Designing a minibinder against a Bacillota fructokinase

The target is a fructokinase from Bacillota, possibly a single domain of this fructose-phosphorylating enzyme. The site spans several β-strands and their neighbouring loops, which a 93-residue minibinder faces with two helices.

Target sequence: MNEKIYGSIEAGGTKFVCALGNEKFEVLERVSFPTTTPAETMPQVIAFFKEHQENLVGLGVGSFGPIDIHRESATYGYITSTPKLAWQNYDFVGELKKYFDLPIAWTTDVNAAAYG

Starting binder: NEEEEEEEEIKKRIKKLRKKLKRVEALKAKFFLPMAKLALLLEELEENGEGEDSEEYRKLRKMWHKARKIYRKLEKEEERIEEELEELEEELS

In silico complex, binder last:
Amino acid sequence: MNEKIYGSIEAGGTKFVCALGNEKFEVLERVSFPTTTPAETMPQVIAFFKEHQENLVGLGVGSFGPIDIHRESATYGYITSTPKLAWQNYDFVGELKKYFDLPIAWTTDVNAAAYG
Amino acid sequence: NEEEEEEEEIKKRIKKLRKKLKRVEALKAKFFLPMAKLALLLEELEENGEGEDSEEYRKLRKMWHKARKIYRKLEKEEERIEEELEELEEELS
């Protein structure tokens, strides 16, 4: 019997941290990538989770913001008006859905590091 | 000489901070994974029509907030360490 794996994405202002955990919340694997552009950062995030796709049952995502968490909104799942121009109006959840057919939670903000 | 001693103290501090940073990063993941799972469970309850009027929903939300509070403290600690490392590394350049 394969163990269920939960994924987490901490999309911070300076780095993305991706982790895999089991049902007991033990961290099985963790990796980080610099926050650069969606074209550079997101493929690395996707590749990390694809290695465990068979047992992956859900992804929880927290992102630097502002983000749209309103489920009825046309821009639900987006990073909206961020000072990080490459990420403005970026359909974060939509990009993940291109590669993963599983529940994705988009309910948390994380700190955008290094704003002074 | 004094300049060499100052550089050695800075390098020592950088080593200590990098070790602490690795520990903080590991702890952040340890608390963020429960937040991620709880967020998924809360969304499932919402899809089934449950909200703040549900005892189960309120319990899970309370657990999520507790984990998030710890996570936020670790985020602040991480930021302090990264800022100090940046300053120290600049002094060596």
């Amino acid at each position: 019997m394969n163990e269920k794996i939960y994924g987490s994405i901490e999309a911070g202002g300076t780095k993305f941290v991706c982790a895999l955990g089991n049902e007991k919340f033990e961290v099985l694997e963790r990796v980080s990538f610099p926050t650069t552009t969606p074209a550079e950062t997101m493929p690395q995030v996707i590749a990390f989770f694809k290695e465990h796709q068979e047992n992956l049952v859900g992804l929880g995502v927290g992102s630097f913001g502002p983000i749209d968490i309103h489920r009825e909104s046309a821009t639900y799942g987006y990073i909206t008006s961020t000072p990080k121009l490459a990420w403005q109006n970026y359909d974060f959840v939509g990009e993940l859905k291109k590669y993963f057919d599983l529940p994705i939670a988009w309910t948390t903000d994380v700190n955008a590091a290094a704003y002074g | 000489n004094e300049e060499e001693e100052e550089e050695e103290e800075i390098k020592k501090r950088i080593k200590k901070l990098r070790k602490k940073l690795k520990r903080v990063e590991a702890l952040k993941a340890k608390f963020f994974l429960p937040m991620a799972k709880l967020a998924l469970l809360l969304e499932e309850l919402e899809e089934n029509g449950e909200g703040e009027d549900s005892e189960e929903y309120r319990k899970l939300r309370k657990m999520w907030h507790k984990a998030r509070k710890i996570y936020r403290k670790l985020e602040k600690e991480e930021e302090r360490i990264e800022e100090e490392l940046e300053e120290l590394e600049e002094e060596l350049s």

All structures and outcomes here are computed, and none is confirmed by experiment. Each trial mutates the working design, the best binder so far, and is compared with it.

Trial 1. Binder A36 rests against target S8 and G60, L40 against G58, L59 and P103 to A105, and E75 against N111. Is binding preserved, improved or reduced following A36→G, L40→T and E75→F? Prediction: reduced. T40 keeps only target P103 and A105, while G36 and F75 merely graze the surface. Smaller side chains on the first helix may leave gaps, though no mutation is tested alone.

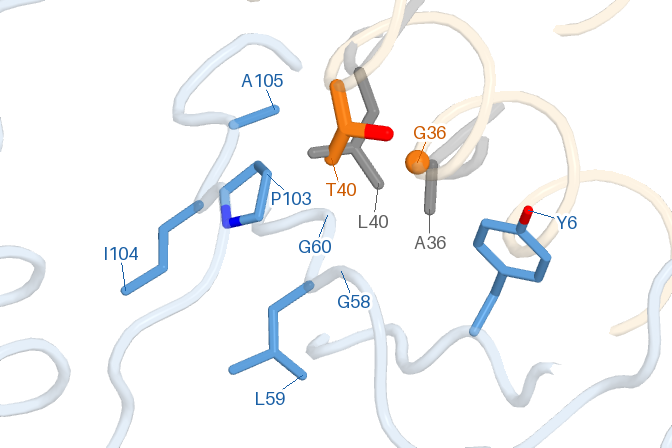
L40→T and A36→G near target G58, L59, G60 and P103 to A105, with old side chains gray, new ones orange and target residues blue. Dashes in these pictures mark polar contacts in a single prediction; some don't hold up in repeat predictions, and the text doesn't count them.

Trial 2. Y71, on the binder's second helix, lies against target E10 and hydrogen-bonds to it. Weaker or stronger: the binder with Y71→N? Prediction: much weaker. The model cannot place the binder reliably. Asparagine probably lacks the reach and broad face of the tyrosine ring.

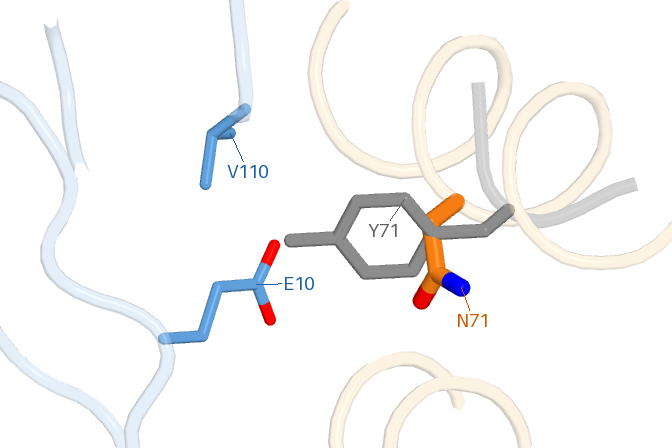
Y71→N beside target E10 and V110.

Trial 3. Binder A26 brushes target R30, and Y71 meets E10. Binder E43 forms a salt bridge with target R71, touches A105 and hydrogen-bonds to the W106 backbone. Do A26→Y, E43→W and Y71→M improve, impair or maintain binding? Prediction: they likely impair it severely. No dependable complex emerges. Losing the tyrosine could suffice, but the two bulky additions may contribute.

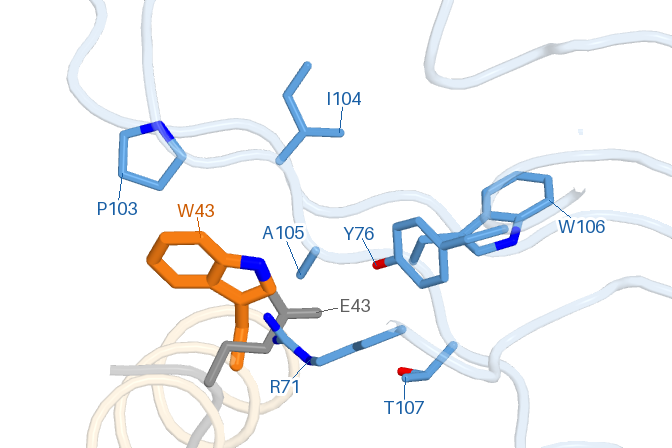
E43→W near target R71, A105 and W106.

Trial 4. Binder A36 sits mid-helix against target S8 and G60. How does A36→P affect the favourability of binding? Prediction: it falls sharply. The binder's position becomes uncertain. Proline lacks a backbone NH and may distort the helix where it approaches the target closely.

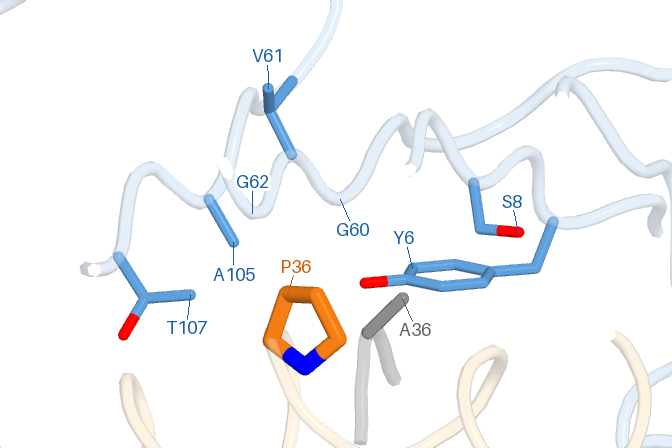
A36→P near target S8 and G60.

Trial 5. Binder F32 covers target S8, I9 and E10, L40 contacts the patch around L59 and A105, and R72 skims D109 to N111. Is binding preserved, improved or reduced by F32→W, L40→M and R72→K? Prediction: greatly reduced. No clear binding mode remains. Tryptophan may be too large for this spot, but its effect cannot be separated from the others.

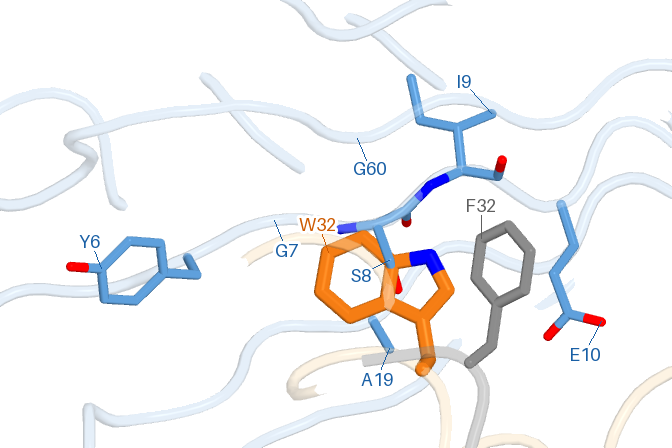
F32→W near target S8, I9 and E10, with the variant overlaid on the earlier design's pose.

Trial 6. Binder E82, on the second helix, forms a salt bridge with target K15. Weaker or stronger with E82→S? Prediction: neither. Serine makes no lasting contact, so the bridge seems dispensable, perhaps because binder E78 also pairs with K15. The starting binder remains the working design.

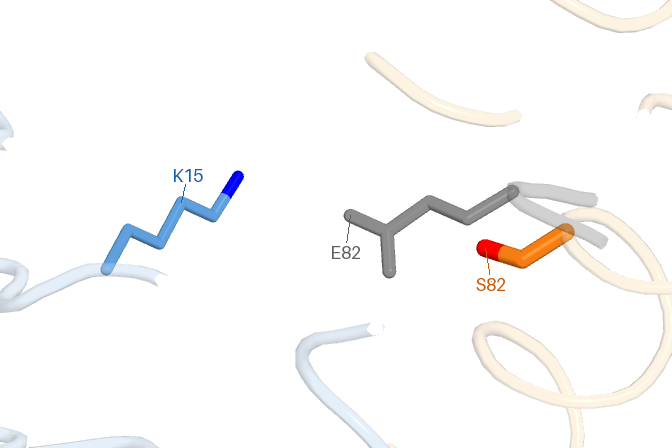
E82→S beside target K15.

Trial 7. Binder A29 lightly touches target V27 and R30, L33 lies against L20, G21 and V27, and A36 against S8 and G60. Would A29→Y, L33→W and A36→Y improve, impair or maintain binding? Prediction: they likely impair it badly. The complex can no longer be modelled with confidence. Three large rings on one helix face probably hold it away from the strands.

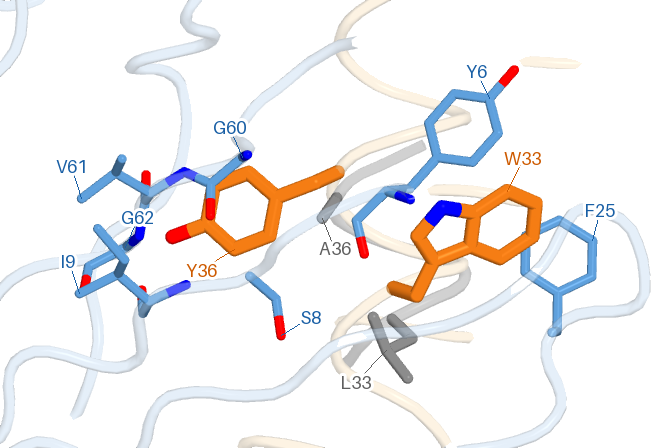
L33→W and A36→Y near target Y6, S8, F25 and G60, with the variant superposed on the earlier design's pose.

Trial 8. Binder K37 leans on target Y6 and F25. What does K37→L do to the favourability of binding? Prediction: it is essentially unaffected. Leucine keeps both aromatic partners and adds target E23, while binder E43 loses its backbone hydrogen bond and E78 its salt bridge. The rings may mainly need a hydrocarbon chain, which either residue supplies. The mutation is not kept.

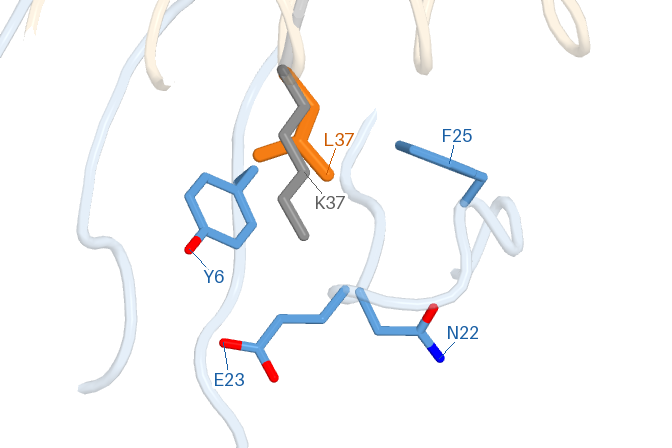
K37→L beside target Y6, E23 and F25.

Trial 9. Binder E75 touches target N111. Is binding preserved, improved or reduced following E75→M? Prediction: preserved. Methionine meets target V110 instead, and binder R68 gains a salt bridge with D109. The position appears tolerant, and the working design stands.

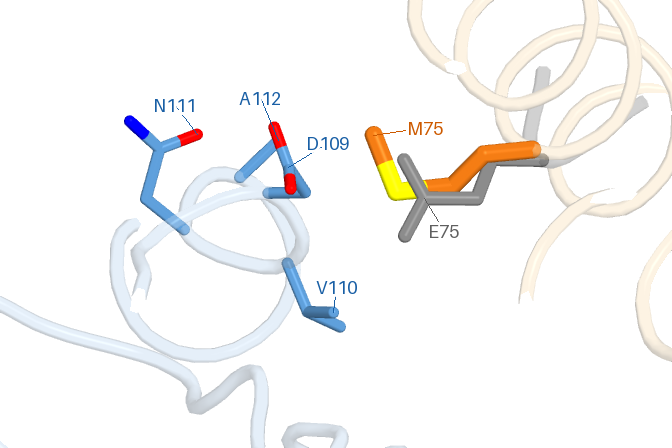
E75→M near target V110 and N111.

Trial 10. Binder E43, on the first helix, pairs with target R71 and contacts A105 and the W106 backbone. Weaker or stronger: the binder with E43→Q? Prediction: stronger. Glutamine lies against target R71, hydrogen-bonds to it, and bonds to the I104 backbone. Its amide can both donate and accept hydrogen bonds, which may suit this strand edge better than a charge does. This becomes the working design.

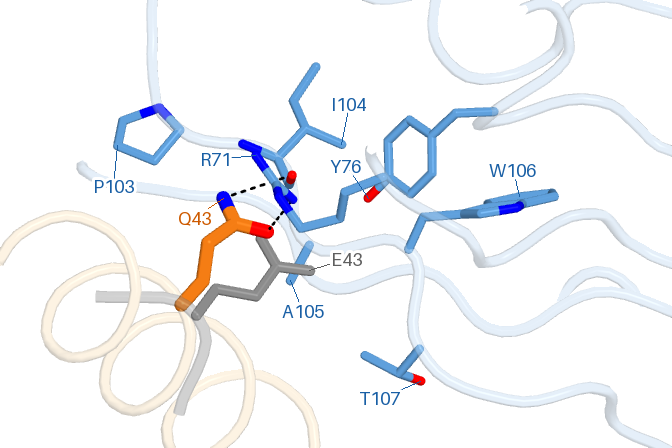
E43→Q among target R71, I104, A105 and W106.

Trial 11. Binder F32 sits over target S8, I9 and E10. Does F32→M improve, impair or maintain binding? Prediction: it likely improves it. Methionine keeps those neighbours, reaches V17, C18 and A19 on the adjacent strand, and makes a backbone hydrogen bond with S8. A flexible chain probably follows this surface better than a rigid ring. The mutation is carried forward, although binder E25 loses its bridge to target K15.

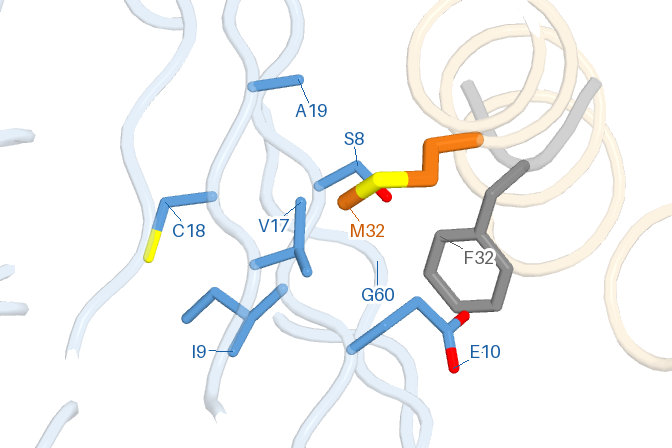
F32→M near target S8 to E10 and V17 to A19.

Trial 12. Binder L33 now contacts target A19 to G21, F25 and V27, K37 meets Y6 and F25, and W64 covers T107 to D109. How is the favourability of binding affected by L33→I, K37→R and W64→Y? Prediction: it goes up. R37 keeps its aromatic neighbours and hydrogen-bonds to the target E23 backbone, while I33 gives up V27 and Y64 gives up T108. The new bond may help, but no single mutation can be credited. All three join the working design.

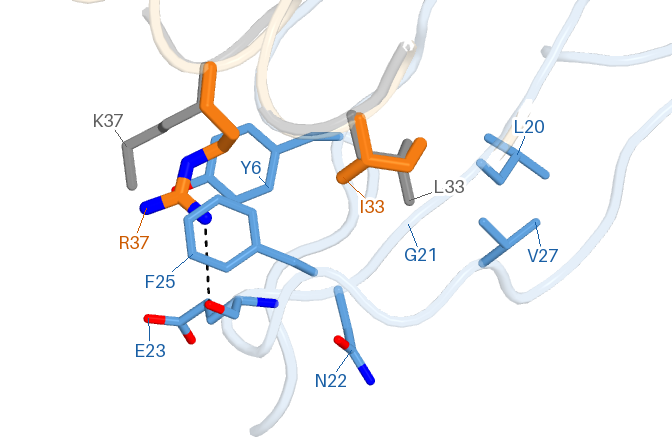
L33→I and K37→R near target Y6, L20, G21, E23 and F25.

Trial 13. Binder Y71 still rests against target E10. Is binding preserved, improved or reduced by Y71→R? Prediction: greatly reduced. The arginine forms a salt bridge with E10, but binder R68 loses its own, and M35 loses contact there too. Alongside the asparagine and methionine variants, this suggests that the tyrosine ring offers something an opposite charge cannot replace.

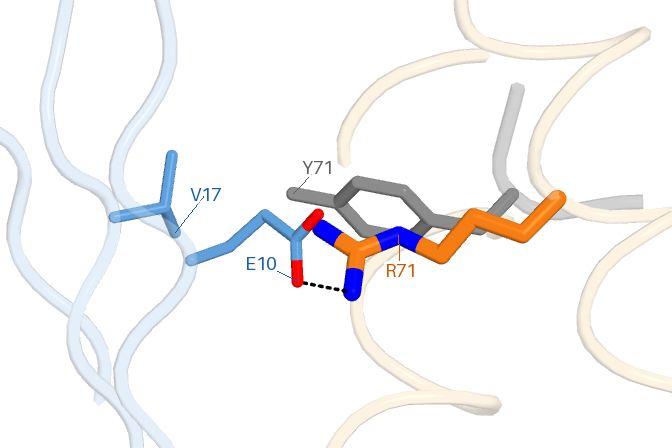
Y71→R beside target E10 and V17.

Trial 14. Binder A26 grazes target R30, I33 contacts A19 to G21 and F25, and M63 has no regular partner. Weaker or stronger with A26→M, I33→L and M63→K? Prediction: neither. L33 regains target V27, while the other two stay peripheral. Leucine and isoleucine seem interchangeable here, unless the mutations offset one another. None is kept.

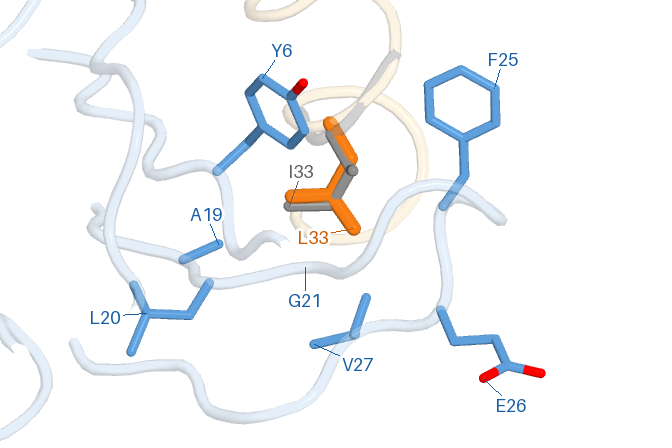
I33→L near target A19 to G21, F25 and V27.

Trial 15. Binder P34 lies against target F25. Does P34→K improve, impair or maintain binding? Prediction: it likely maintains it. Lysine only brushes F25, so that contact appears to matter little. The working design keeps its proline.

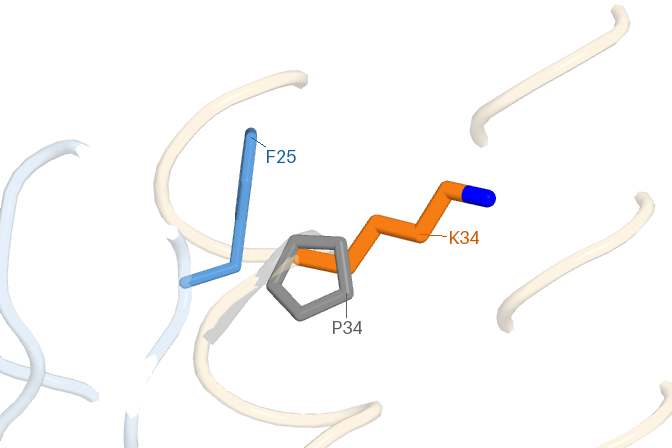
P34→K beside target F25.

Trial 16. Binder E25 skims target R30, A29 contacts V27 and R30, and P34 meets target F25. How do E25→Y, A29→Q and P34→L affect the favourability of binding? Prediction: it drops steeply. All three keep their neighbours, but binder M32 loses target I9, M35 loses E10, and E82 loses K15. The larger side chains may shift the helix, though the contacts identify no single cause.

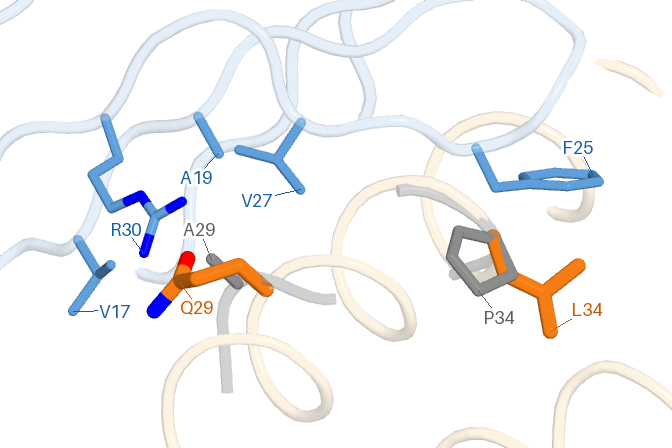
A29→Q and P34→L near target F25, V27 and R30.

Trial 17. Binder E82 pairs with target K15. Is binding preserved, improved or reduced following E82→D? Prediction: preserved. The shorter acid retains the salt bridge. As with serine, the position seems undemanding, and the mutation is not adopted.

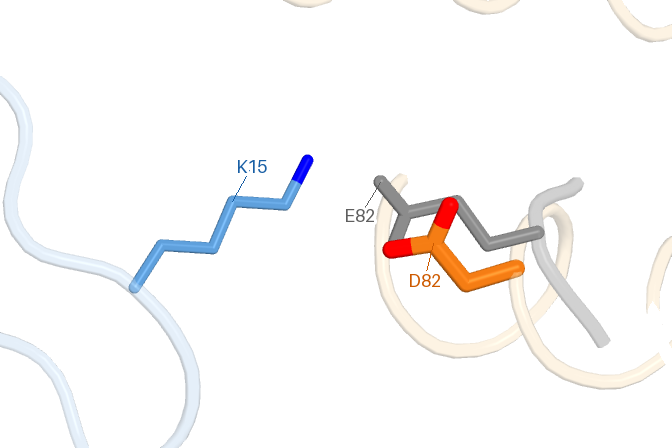
E82→D beside target K15.

Trial 18. Binder L85, near the end of the second helix, has no persistent target contact. Weaker or stronger with L85→I? Prediction: neither. Isoleucine also stays clear of the target, which probably explains the result. The working design is unchanged.

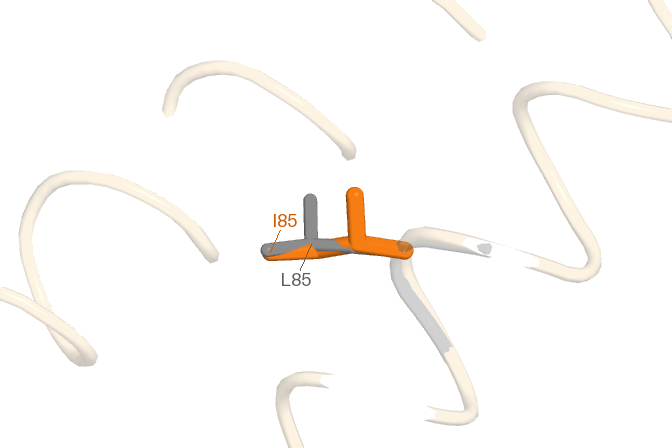
L85→I, with no target residue near enough to draw.

The best design is the one from trial 12, carrying F32→M, L33→I, K37→R, E43→Q and W64→Y. Its interface is modelled with confidence, and it is predicted to bind far better than the starting binder.

Final binder: NEEEEEEEEIKKRIKKLRKKLKRVEALKAKFMIPMARLALLLQELEENGEGEDSEEYRKLRKMYHKARKIYRKLEKEEERIEEELEELEEELS

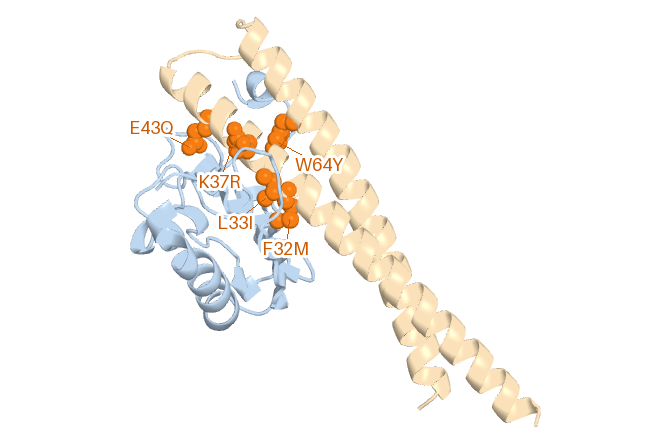
The final complex, with the target pale blue, the binder pale orange and side chains that differ from the start as orange spheres.

What does this target want? Along the binder's first helix, the predictions favor flexible methionine at 32 across the strands bearing target S8 and A19, leucine or isoleucine at 33, and small alanine at 36. The best design keeps leucine at 40 against target L59, P103 and A105. Binder position 37 suits a side chain with hydrocarbon to lay against target Y6 and F25, and 43 favors glutamine over glutamate beside target R71 and the I104 backbone.

On the second helix, the predictions favor keeping binder Y71 against target E10. Binder Y64, R68 and R72 contact the region around target D109, though their separate contributions are untested. Binder positions 75, 82 and 85 appear tolerant. The predictions argue against replacing Y71, even to gain a salt bridge, and against proline at 36. They also discourage crowding the first helix's contact face with larger side chains or trimming positions 36 and 40, although that evidence comes only from combined mutations.